Antibody Fv replacements against a MoaD/ThiS family protein

The target is a MoaD/ThiS family protein from Xanthomonadaceae, possibly a single domain of it: MDRKEDGAAASAPSLADVVVLIPSGLRRFTGQAGSVDVQAETVGQALRLISDQYPLLRTQMFAGDQQLRRFINVFLNSKDIRFLQQEQTPLRPQDVITILPAIAGG

The starting Fv, numbered sequentially along each chain (H: marks heavy, L: light, and target residues have no prefix): VH: QVQLQQSGPDVVRPGVSVKISCKGSGYDLTLYTIHWVKQSHAKSLEWIGVIFLLVDPTKYNQKFKGKAAITVDKSSSTAYLELARLTSEDSAIYYCASKDGDGTMAYWGQGTSVTVSS VL: DIVLTQSPATLSVTPGDSVSLSCRASQTISDYLHWYQQKSHESPRLLIKYATTLESGIPSRFSGSGSGTDFTLSINSVETEDFGMYFCQQVYSRPLTFGAGTKLELK

Structure prediction before any mutation:
């Protein structure tokens, strides 16, 4: 007999289906895509997946060593991840990640 | 706080279209998603779709493709739901709703009643 | 599409009774289920998020339990203000779906 209680507990999500929004100023680096669906566990993983898929976007978002450029803001739903767990912020299904360059010269 | 104000009720004849508005305030709308939900005669709730205000892509429930069109006017912070070729089955209350910071639909408009009458 | 089956359709109770409302999903959805209350002529109100977490401002007599496919909303000592419709919603995958609701009414 299967251990149903353990099976239900083991179903805690590790990968989440989320969407990453690409603002208009960056869409030339994603082939004009305004949103990208990804499966990831954390915000950092999602950003790395997008960067691998779109190398030209990667150069706009990251400095060497995969460090996010200071003028790139990242939001999970409506909250800046700097007020969460940064790139380690966990994702839930249907979460929305927004990439938003700072307007005032960031 | 996010606040969502919807347009008033409509009574329309079959075969025409109607456009419902949902005006948001309280946050920078580039971070908002607006969901639309139909509540029909039997009180059942159906998710119609979502628009991402920053980029205007929409995701639709397949059931409503061809019936519903979700758009946004960023300058007025207003999302729209347009319903085409109305029938009595489209008579319902339509809600807009927005996610809060933990990803739940915590903010709801007051609802817009659409009545299709011959 | 993920179907949510709520039971019972109607629950008639006297204030002070404790009740449980059921929501069953057609496939496992982990804990990605929310509960809403809707009173007559009002918008839905979020009560419980992610199966068990009470939304801020909701009275502690409300609680949620379950994961996977079977979920329960419990109301300990029903008050007259609690009568109305209760809906579950899954947020595991698109399209997002709701149960048909349970009406909680005065006996």
């Amino acid at each position: 007999m299967d251990r149903k209680e353990d099976g239900a507990a083991a179903s805690a999500p590790s990968l989440a289906d989320v969407v990453v929004l690409i603002p208009s100023g960056l869409r030339r680096f994603t082939g004009q895509a305004g949103s990208v669906d990804v499966q990831a566990e954390t915000v950092g993983q999602a950003l790395r997946l997008i960067s691998d898929q779109y190398p030209l976007l990667r150069t706009q978002m990251f400095a060497g060593d995969q460090q996010l450029r200071r003028f790139i803001n990242v939001f999970l739903n409506s909250k800046d991840i700097r007020f969460l767990q940064q790139e380690q912020t966990p994702l839930r299904p249907q979460d929305v990640i927004t990439i938003l360059p700072a307007i005032a010269g960031g | 706080q996010v606040q969502l104000q919807q347009s008033g009720p409509d009574v329309v004849r079959p075969g025409v279209s109607v456009k419902i508005s949902c005006k948001g305030s309280g946050y920078d709308l580039t971070l908002y998603t607006i969901h639309w939900v139909k509540q029909s005669h039997a009180k059942s709730l159906e998710w119609i779709g979502v628009i991402f205000l920053l980029v205007d892509p929409t995701k639709y429930n397949q059931k409503f493709k061809g019936k519903a069109a979700i758009t946004v006017d960023k300058s007025s912070s207003t999302a729209y739901l347009e319903l085409a070729r109305l029938t009595s089955e489209d008579s319902a209350i339509y809600y807009c709703a927005s996610k809060d910071g933990d990803g739940t639909m915590a903010y709801w408009g007051q609802g817009t009643s659409v009545t299709v009458s011959s | 599409d993920i179907v949510l089956t709520q039971s019972p359709a109607t629950l008639s109770v006297t204030p002070g009774d404790s009740v449980s409302l059921s929501c069953r999903a057609s496939q496992t959805i982990s804990d990605y289920l929310h509960w809403y209350q809707q009173k007559s002529h009002e918008s839905p109100r979020l009560l419980i998020k992610y199966a068990t977490t009470l939304e801020s401002g909701i009275p502690s007599r409300f609680s949620g339990s379950g994961s996977g496919t079977d979920f329960t909303l419990s109301i300990n000592s029903v008050e007259t203000e609690d009568f109305g419709m209760y809906f579950c919603q899954q947020v595991y995958s698109r399209p997002l779906t709701f149960g048909a609701g349970t009406k909680l009414e005065l006996k």

All structures and binding effects here are computed predictions, and none has been measured.

Design 1. Changing H:Val55 to Glu in CDR-H2 seems to do nothing for predicted binding. The valine rests against Leu21, Arg27 and Gly34. Glutamate gives up Leu21 and Gly34, lies along Pro23 and Ser24, hydrogen bonds to the Ser24 backbone and forms a salt bridge with Arg27. The new polar contacts probably just repay the lost hydrophobic packing and the cost of desolvating a charge. Valine stays.

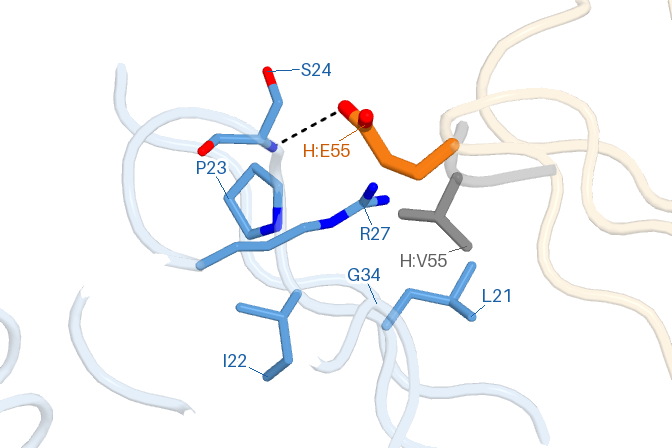
H:Val55 to Glu near Leu21, Pro23, Ser24 and Arg27, with the old side chain gray, the new one orange and target residues blue. Only one of the repeated predictions is pictured each time, with dashes for its possible hydrogen bonds; the text counts only contacts that most of the models share.

Design 2. In terms of predicted binding, H:Phe52 to Leu is a step backward from the parent. This CDR-H2 ring covers Val19, Leu21 and Val96, a hydrophobic patch on the target's strands. Leucine keeps Leu21 and Val96 but no longer reaches Val19, and a new contact between L:Leu96 and Gln94 does not compensate. The patch likely needs the breadth of the ring, so phenylalanine stays.

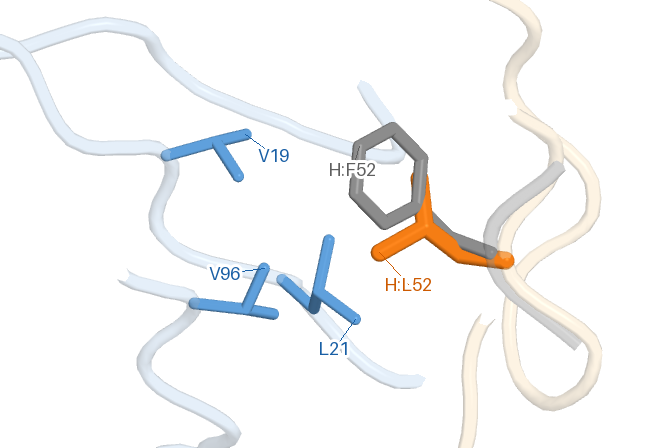
H:Phe52 to Leu, with Val19, Leu21 and Val96.

Design 3. In silico, the affinity of the H:Gly101 to Ser variant is on par with the parent. This CDR-H3 glycine only brushes the stretch from Leu76 to Lys79. Serine settles against Lys79, while H:Val55 loses touch with Leu21. That looks like an even trade, and the replacement is dropped.

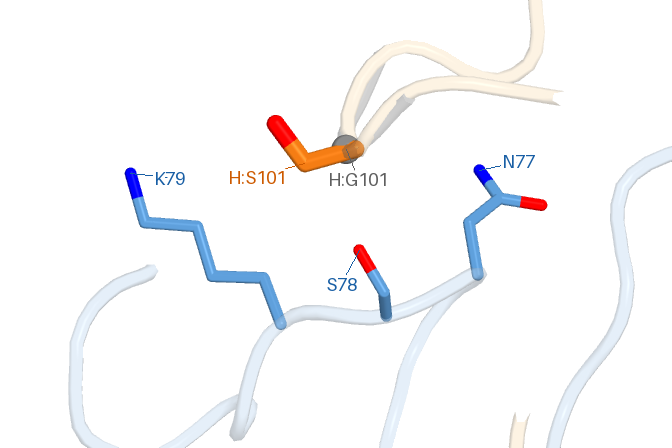
H:Gly101 to Ser beside Asn77, Ser78 and Lys79.

Design 4. Next come H:Val55 to Phe and H:Asp102 to Gly together, and predicted binding improves. The pose shifts, and the phenylalanine trades valine's Arg27 and Gly34 contacts for Ile22, Pro23 and Leu100 while keeping Leu21, a nonpolar surface well suited to a ring. In CDR-H3, the aspartate only grazed Asn77, whereas glycine makes a backbone-to-backbone hydrogen bond with Gln94.

Elsewhere, H:Leu54 picks up Thr98 and H:Asp100 packs against Ser78 and hydrogen bonds to it. H:Leu31 loses Phe75, and H:Lys99 loses its bond to the Gln94 backbone. Either replacement could be driving the gain, and both go into the new parent.

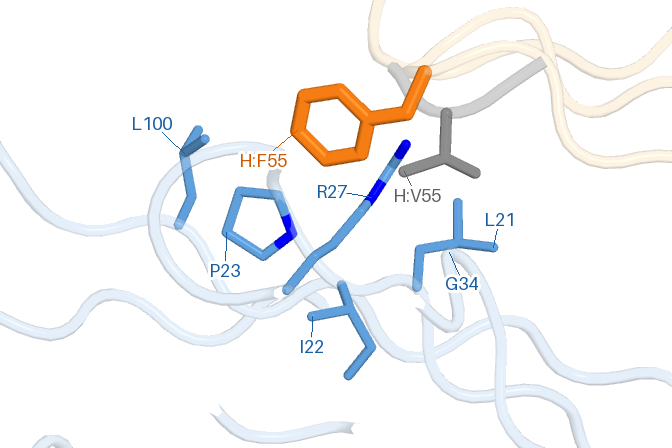
H:Val55 to Phe among Leu21, Ile22, Pro23, Arg27, Gly34 and Leu100.

Design 5. Taking H:Gly102 to Tyr seems to hurt binding in the model. The backbone bond to Gln94 disappears, the pose moves, and the tyrosine ends up against Asp2 and Lys79. H:Asp100 also lets go of Ser78. The ring probably cannot be accommodated in the loop arrangement that supports those hydrogen bonds, so glycine stays.

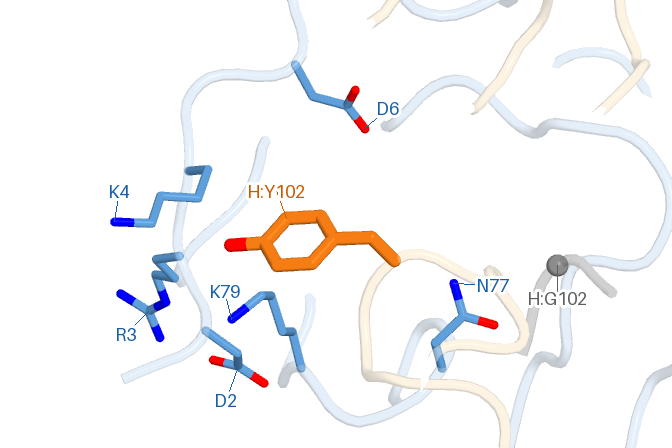
H:Gly102 to Tyr near Asp2, Asn77 and Lys79, with the old binder laid onto the new pose.

Design 6. For predicted binding, H:Gly101 to Asp is an improvement over the parent. Like the glycine, the aspartate makes only glancing contact with Asn77, Gln94 and Val96, so its own contacts do not explain the result. Next door, H:Asp100 gains packing on Asn77 and a bond to the Ser78 backbone, and H:Leu31 recovers Phe75. Meanwhile H:Leu54 slips off Thr98 and L:Arg94 loses its bond to Gln94. The benefit may be indirect, through the shape of CDR-H3. This becomes the parent.

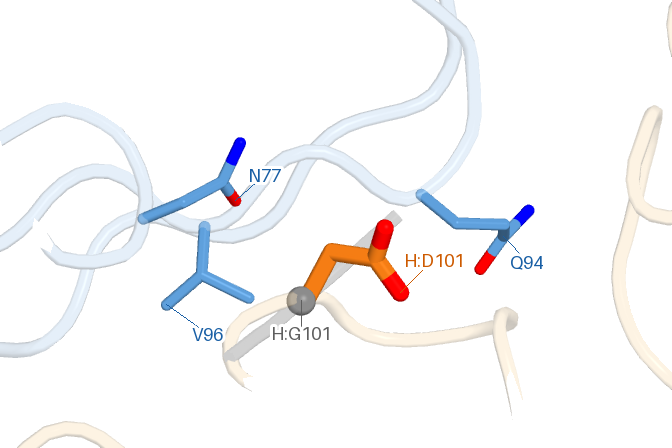
H:Gly101 to Asp, with Asn77, Gln94 and Val96.

Design 7. With H:Phe55 to Leu, computed affinity is level with the parent. Leucine keeps Leu21, Ile22 and Pro23, along with the hydrogen bond that the backbone at this position now makes to Arg27. It falls short of Thr98 and Leu100, which suggests that the ring's extra reach is dispensable here. Phenylalanine is retained.

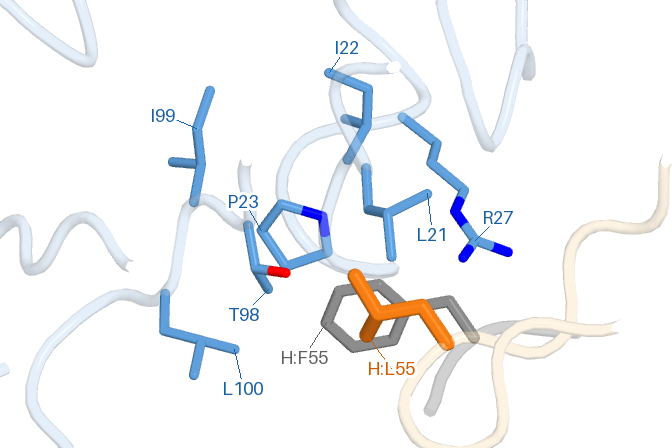
H:Phe55 to Leu, with Leu21, Ile22, Pro23, Arg27, Thr98 and Leu100.

Design 8. This design pairs L:Tyr32 to Asn with L:Arg94 to Gly, and predicted binding worsens sharply. In CDR-L1, tyrosine lies against Arg92 and Pro93, while asparagine keeps only Pro93. In CDR-L3, glycine removes the salt bridge to Asp37 and merely skims Gln94.

The pose shifts, costing H:Lys59 its bond to Ser35 and H:Asp100 its hold on Asn77 and the Ser78 backbone. New contacts from L:Asp31 to Arg92, H:Lys99 to the Gln94 backbone and H:Asp101 to Lys79 do not make up for it. This design alone cannot apportion the loss, and the pair is discarded.

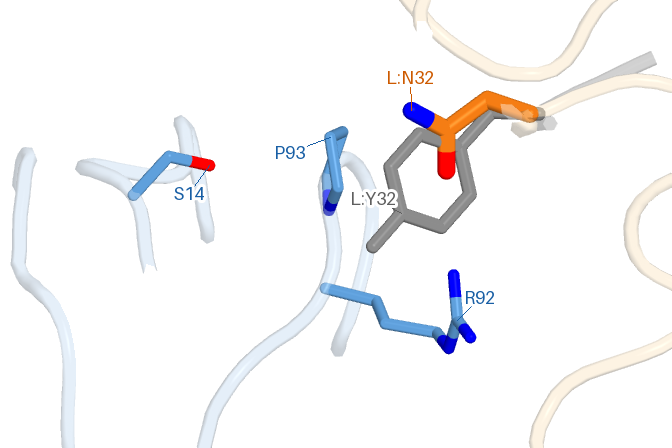
L:Tyr32 to Asn near Ser14, Arg92 and Pro93.

Design 9. Combining H:Lys59 to Tyr with L:Tyr32 to Phe seems to hurt predicted binding badly. The CDR-H2 lysine hydrogen bonds to Ser35 and forms a salt bridge with Asp37. Tyrosine hydrogen bonds to both and packs against Val19 and Asp37, but it carries no charge, and H:Pro57 comes away from Gly34. L:Phe32 keeps the Arg92 and Pro93 contacts. The lost salt bridge is the likelier cause, although neither replacement is tested alone. The parent stands.

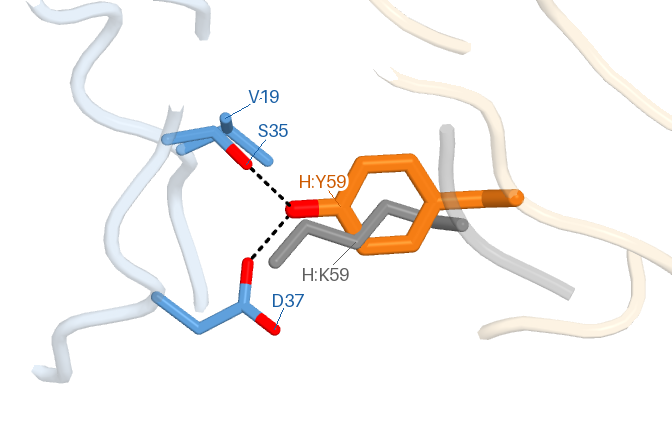
H:Lys59 to Tyr, with Val19, Ser35 and Asp37.

Design 10. In modelled binding, H:Gly102 to Val is a large step backward from the parent. Valine finds no lasting contact with the target, and the backbone bond to Gln94 is gone. H:Asp100 loses its Asn77 packing and its hydrogen bonds to Ser78, though H:Lys99 and L:Arg94 regain bonds to Gln94. Together with the tyrosine result, this suggests that the loop depends on glycine's small size or backbone freedom, and glycine is kept.

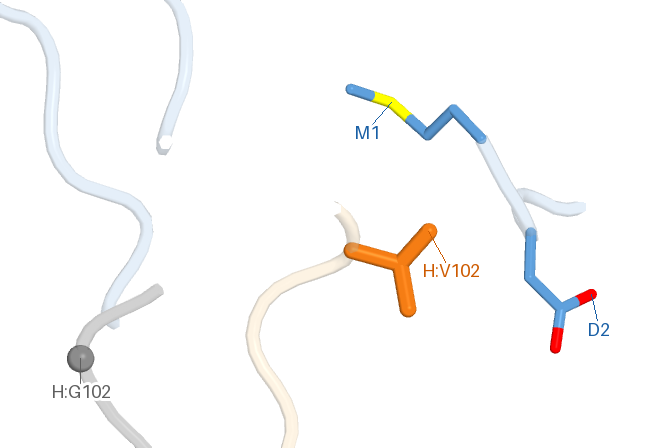
H:Gly102 to Val, with Met1 and Asp2 and the old binder laid onto the new pose.

Design 11. In silico, L:Tyr32 to Asn on its own improves affinity over the parent. Asparagine keeps Pro93 and gives up the ring's packing on Arg92, and neighboring L:Asp31 forms a salt bridge with that arginine. The smaller side chain plausibly makes room for the charge pair. This also points to L:Arg94 to Gly as the damaging part of design 8. Asparagine is carried forward.

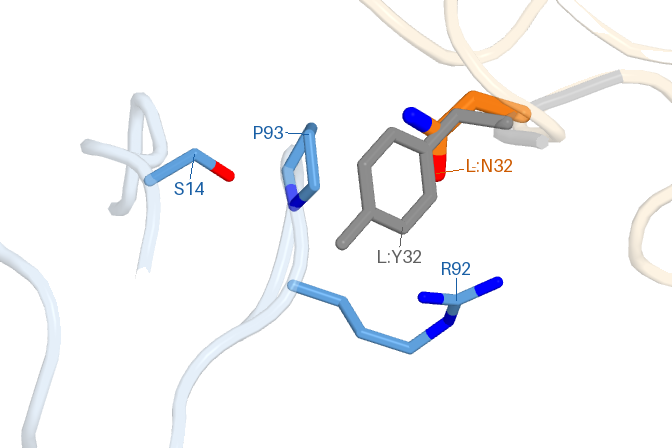
L:Tyr32 to Asn as a single replacement, with Ser14, Arg92 and Pro93.

Design 12. The replacement here is L:Tyr92 to Asn in CDR-L3, and predicted binding holds. Tyrosine leans on Pro93, and its backbone hydrogen bonds to Gln94. Asparagine sits only loosely near Asp17, Pro93 and Gln94. The contacts do not show why this costs nothing, but the position may simply contribute little. The parent keeps tyrosine.

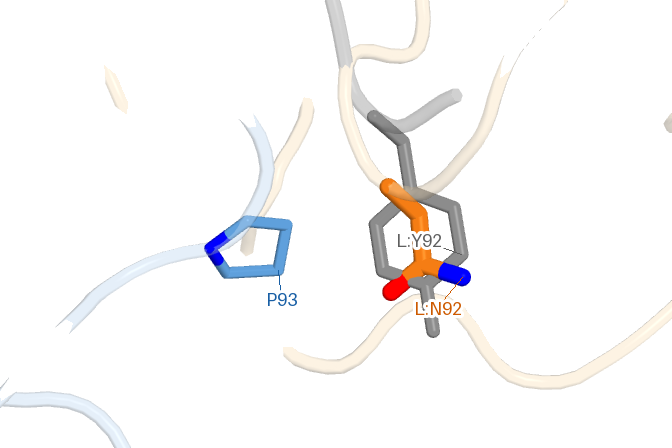
L:Tyr92 to Asn beside Pro93.

Design 13. Changing L:Tyr50 to Ser in CDR-L2 seems to make no difference to computed affinity. The ring's packing against Arg92 gives way to a hydrogen bond with the same residue. Arginine offers both a flat face and hydrogen bond donors, so either partner can apparently serve. Tyrosine stays.

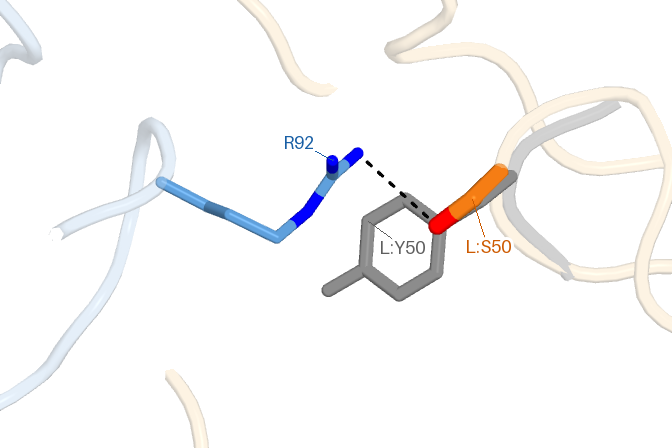
L:Tyr50 to Ser beside Arg92.

Design 14. As far as predicted binding goes, H:Leu54 to Ile is an improvement over the parent. This CDR-H2 leucine hardly reaches Thr98, while isoleucine sits against both Thr98 and Leu100. The two side chains have the same size and similar hydrophobicity, so the gain probably comes from shape, with branching nearer the backbone fitting this strand better. This is the new parent.

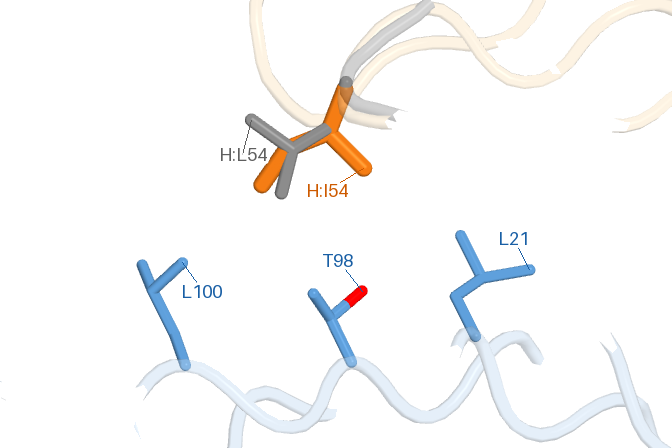
H:Leu54 to Ile, with Leu21, Thr98 and Leu100.

Design 15. In silico, the affinity of the H:Phe55 to Pro variant declines relative to the parent. Proline keeps Leu21, Ile22, Pro23 and the backbone bond to Arg27, and adds packing on Arg27, while H:Pro57 gains Leu21. However, both position 55 and H:Ile54 lose Thr98 and Leu100. Leucine at 55 gave up those contacts without penalty, so the likelier problem is that proline's rigid backbone displaces its neighbor. Phenylalanine stays.

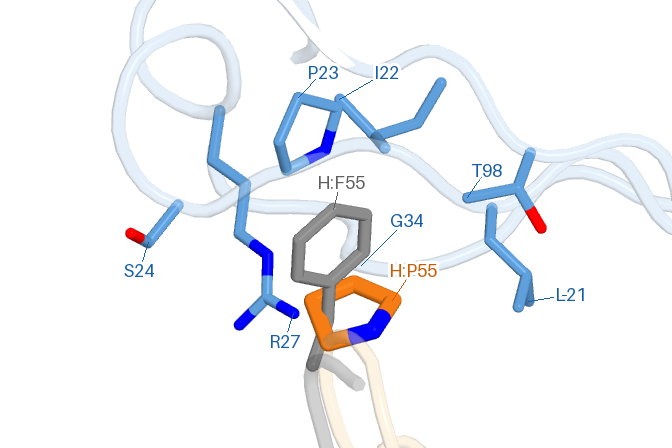
H:Phe55 to Pro, with Leu21, Ile22, Pro23, Arg27 and Thr98.

The best overall is design 14, which carries H:Leu54 to Ile, H:Val55 to Phe, H:Gly101 to Asp, H:Asp102 to Gly and L:Tyr32 to Asn. It is predicted to bind far better than the starting Fv, with a confidently modelled interface.

Its sequence: VH: QVQLQQSGPDVVRPGVSVKISCKGSGYDLTLYTIHWVKQSHAKSLEWIGVIFLIFDPTKYNQKFKGKAAITVDKSSSTAYLELARLTSEDSAIYYCASKDDGGTMAYWGQGTSVTVSS VL: DIVLTQSPATLSVTPGDSVSLSCRASQTISDNLHWYQQKSHESPRLLIKYATTLESGIPSRFSGSGSGTDFTLSINSVETEDFGMYFCQQVYSRPLTFGAGTKLELK

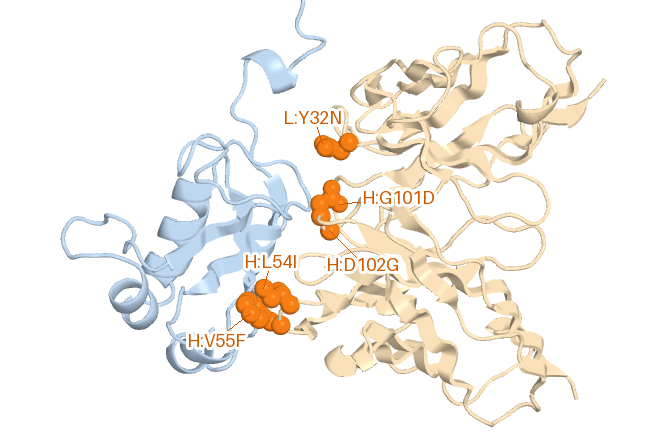
The whole final complex, with the target pale blue, the binder pale orange and side chains that differ from the start as orange spheres.

For this target, the predictions favor a hydrophobic CDR-H2 on the exposed strands: an aromatic ring at H:52 over Val19, Leu21 and Val96, isoleucine at H:54 against Thr98 and Leu100, and phenylalanine or leucine at H:55 on Leu21 through Pro23. H:Leu31 extends this cover to Phe75. In CDR-H3, they favor aspartate at H:101 and glycine at H:102, an arrangement in which H:Asp100 holds Asn77 and Ser78 and the glycine backbone bonds to Gln94.

Around that core, the models favor complementary charges. H:Lys59 and L:Arg94 both meet Asp37, and L:Asp31 pairs with Arg92 when a small polar asparagine occupies L:32. L:50 and L:92 each tolerate a smaller polar residue. The replacements to avoid are leucine at H:52, proline at H:55, bulky or branched side chains at H:102 and, judging from paired changes only, removal of either positive charge facing Asp37.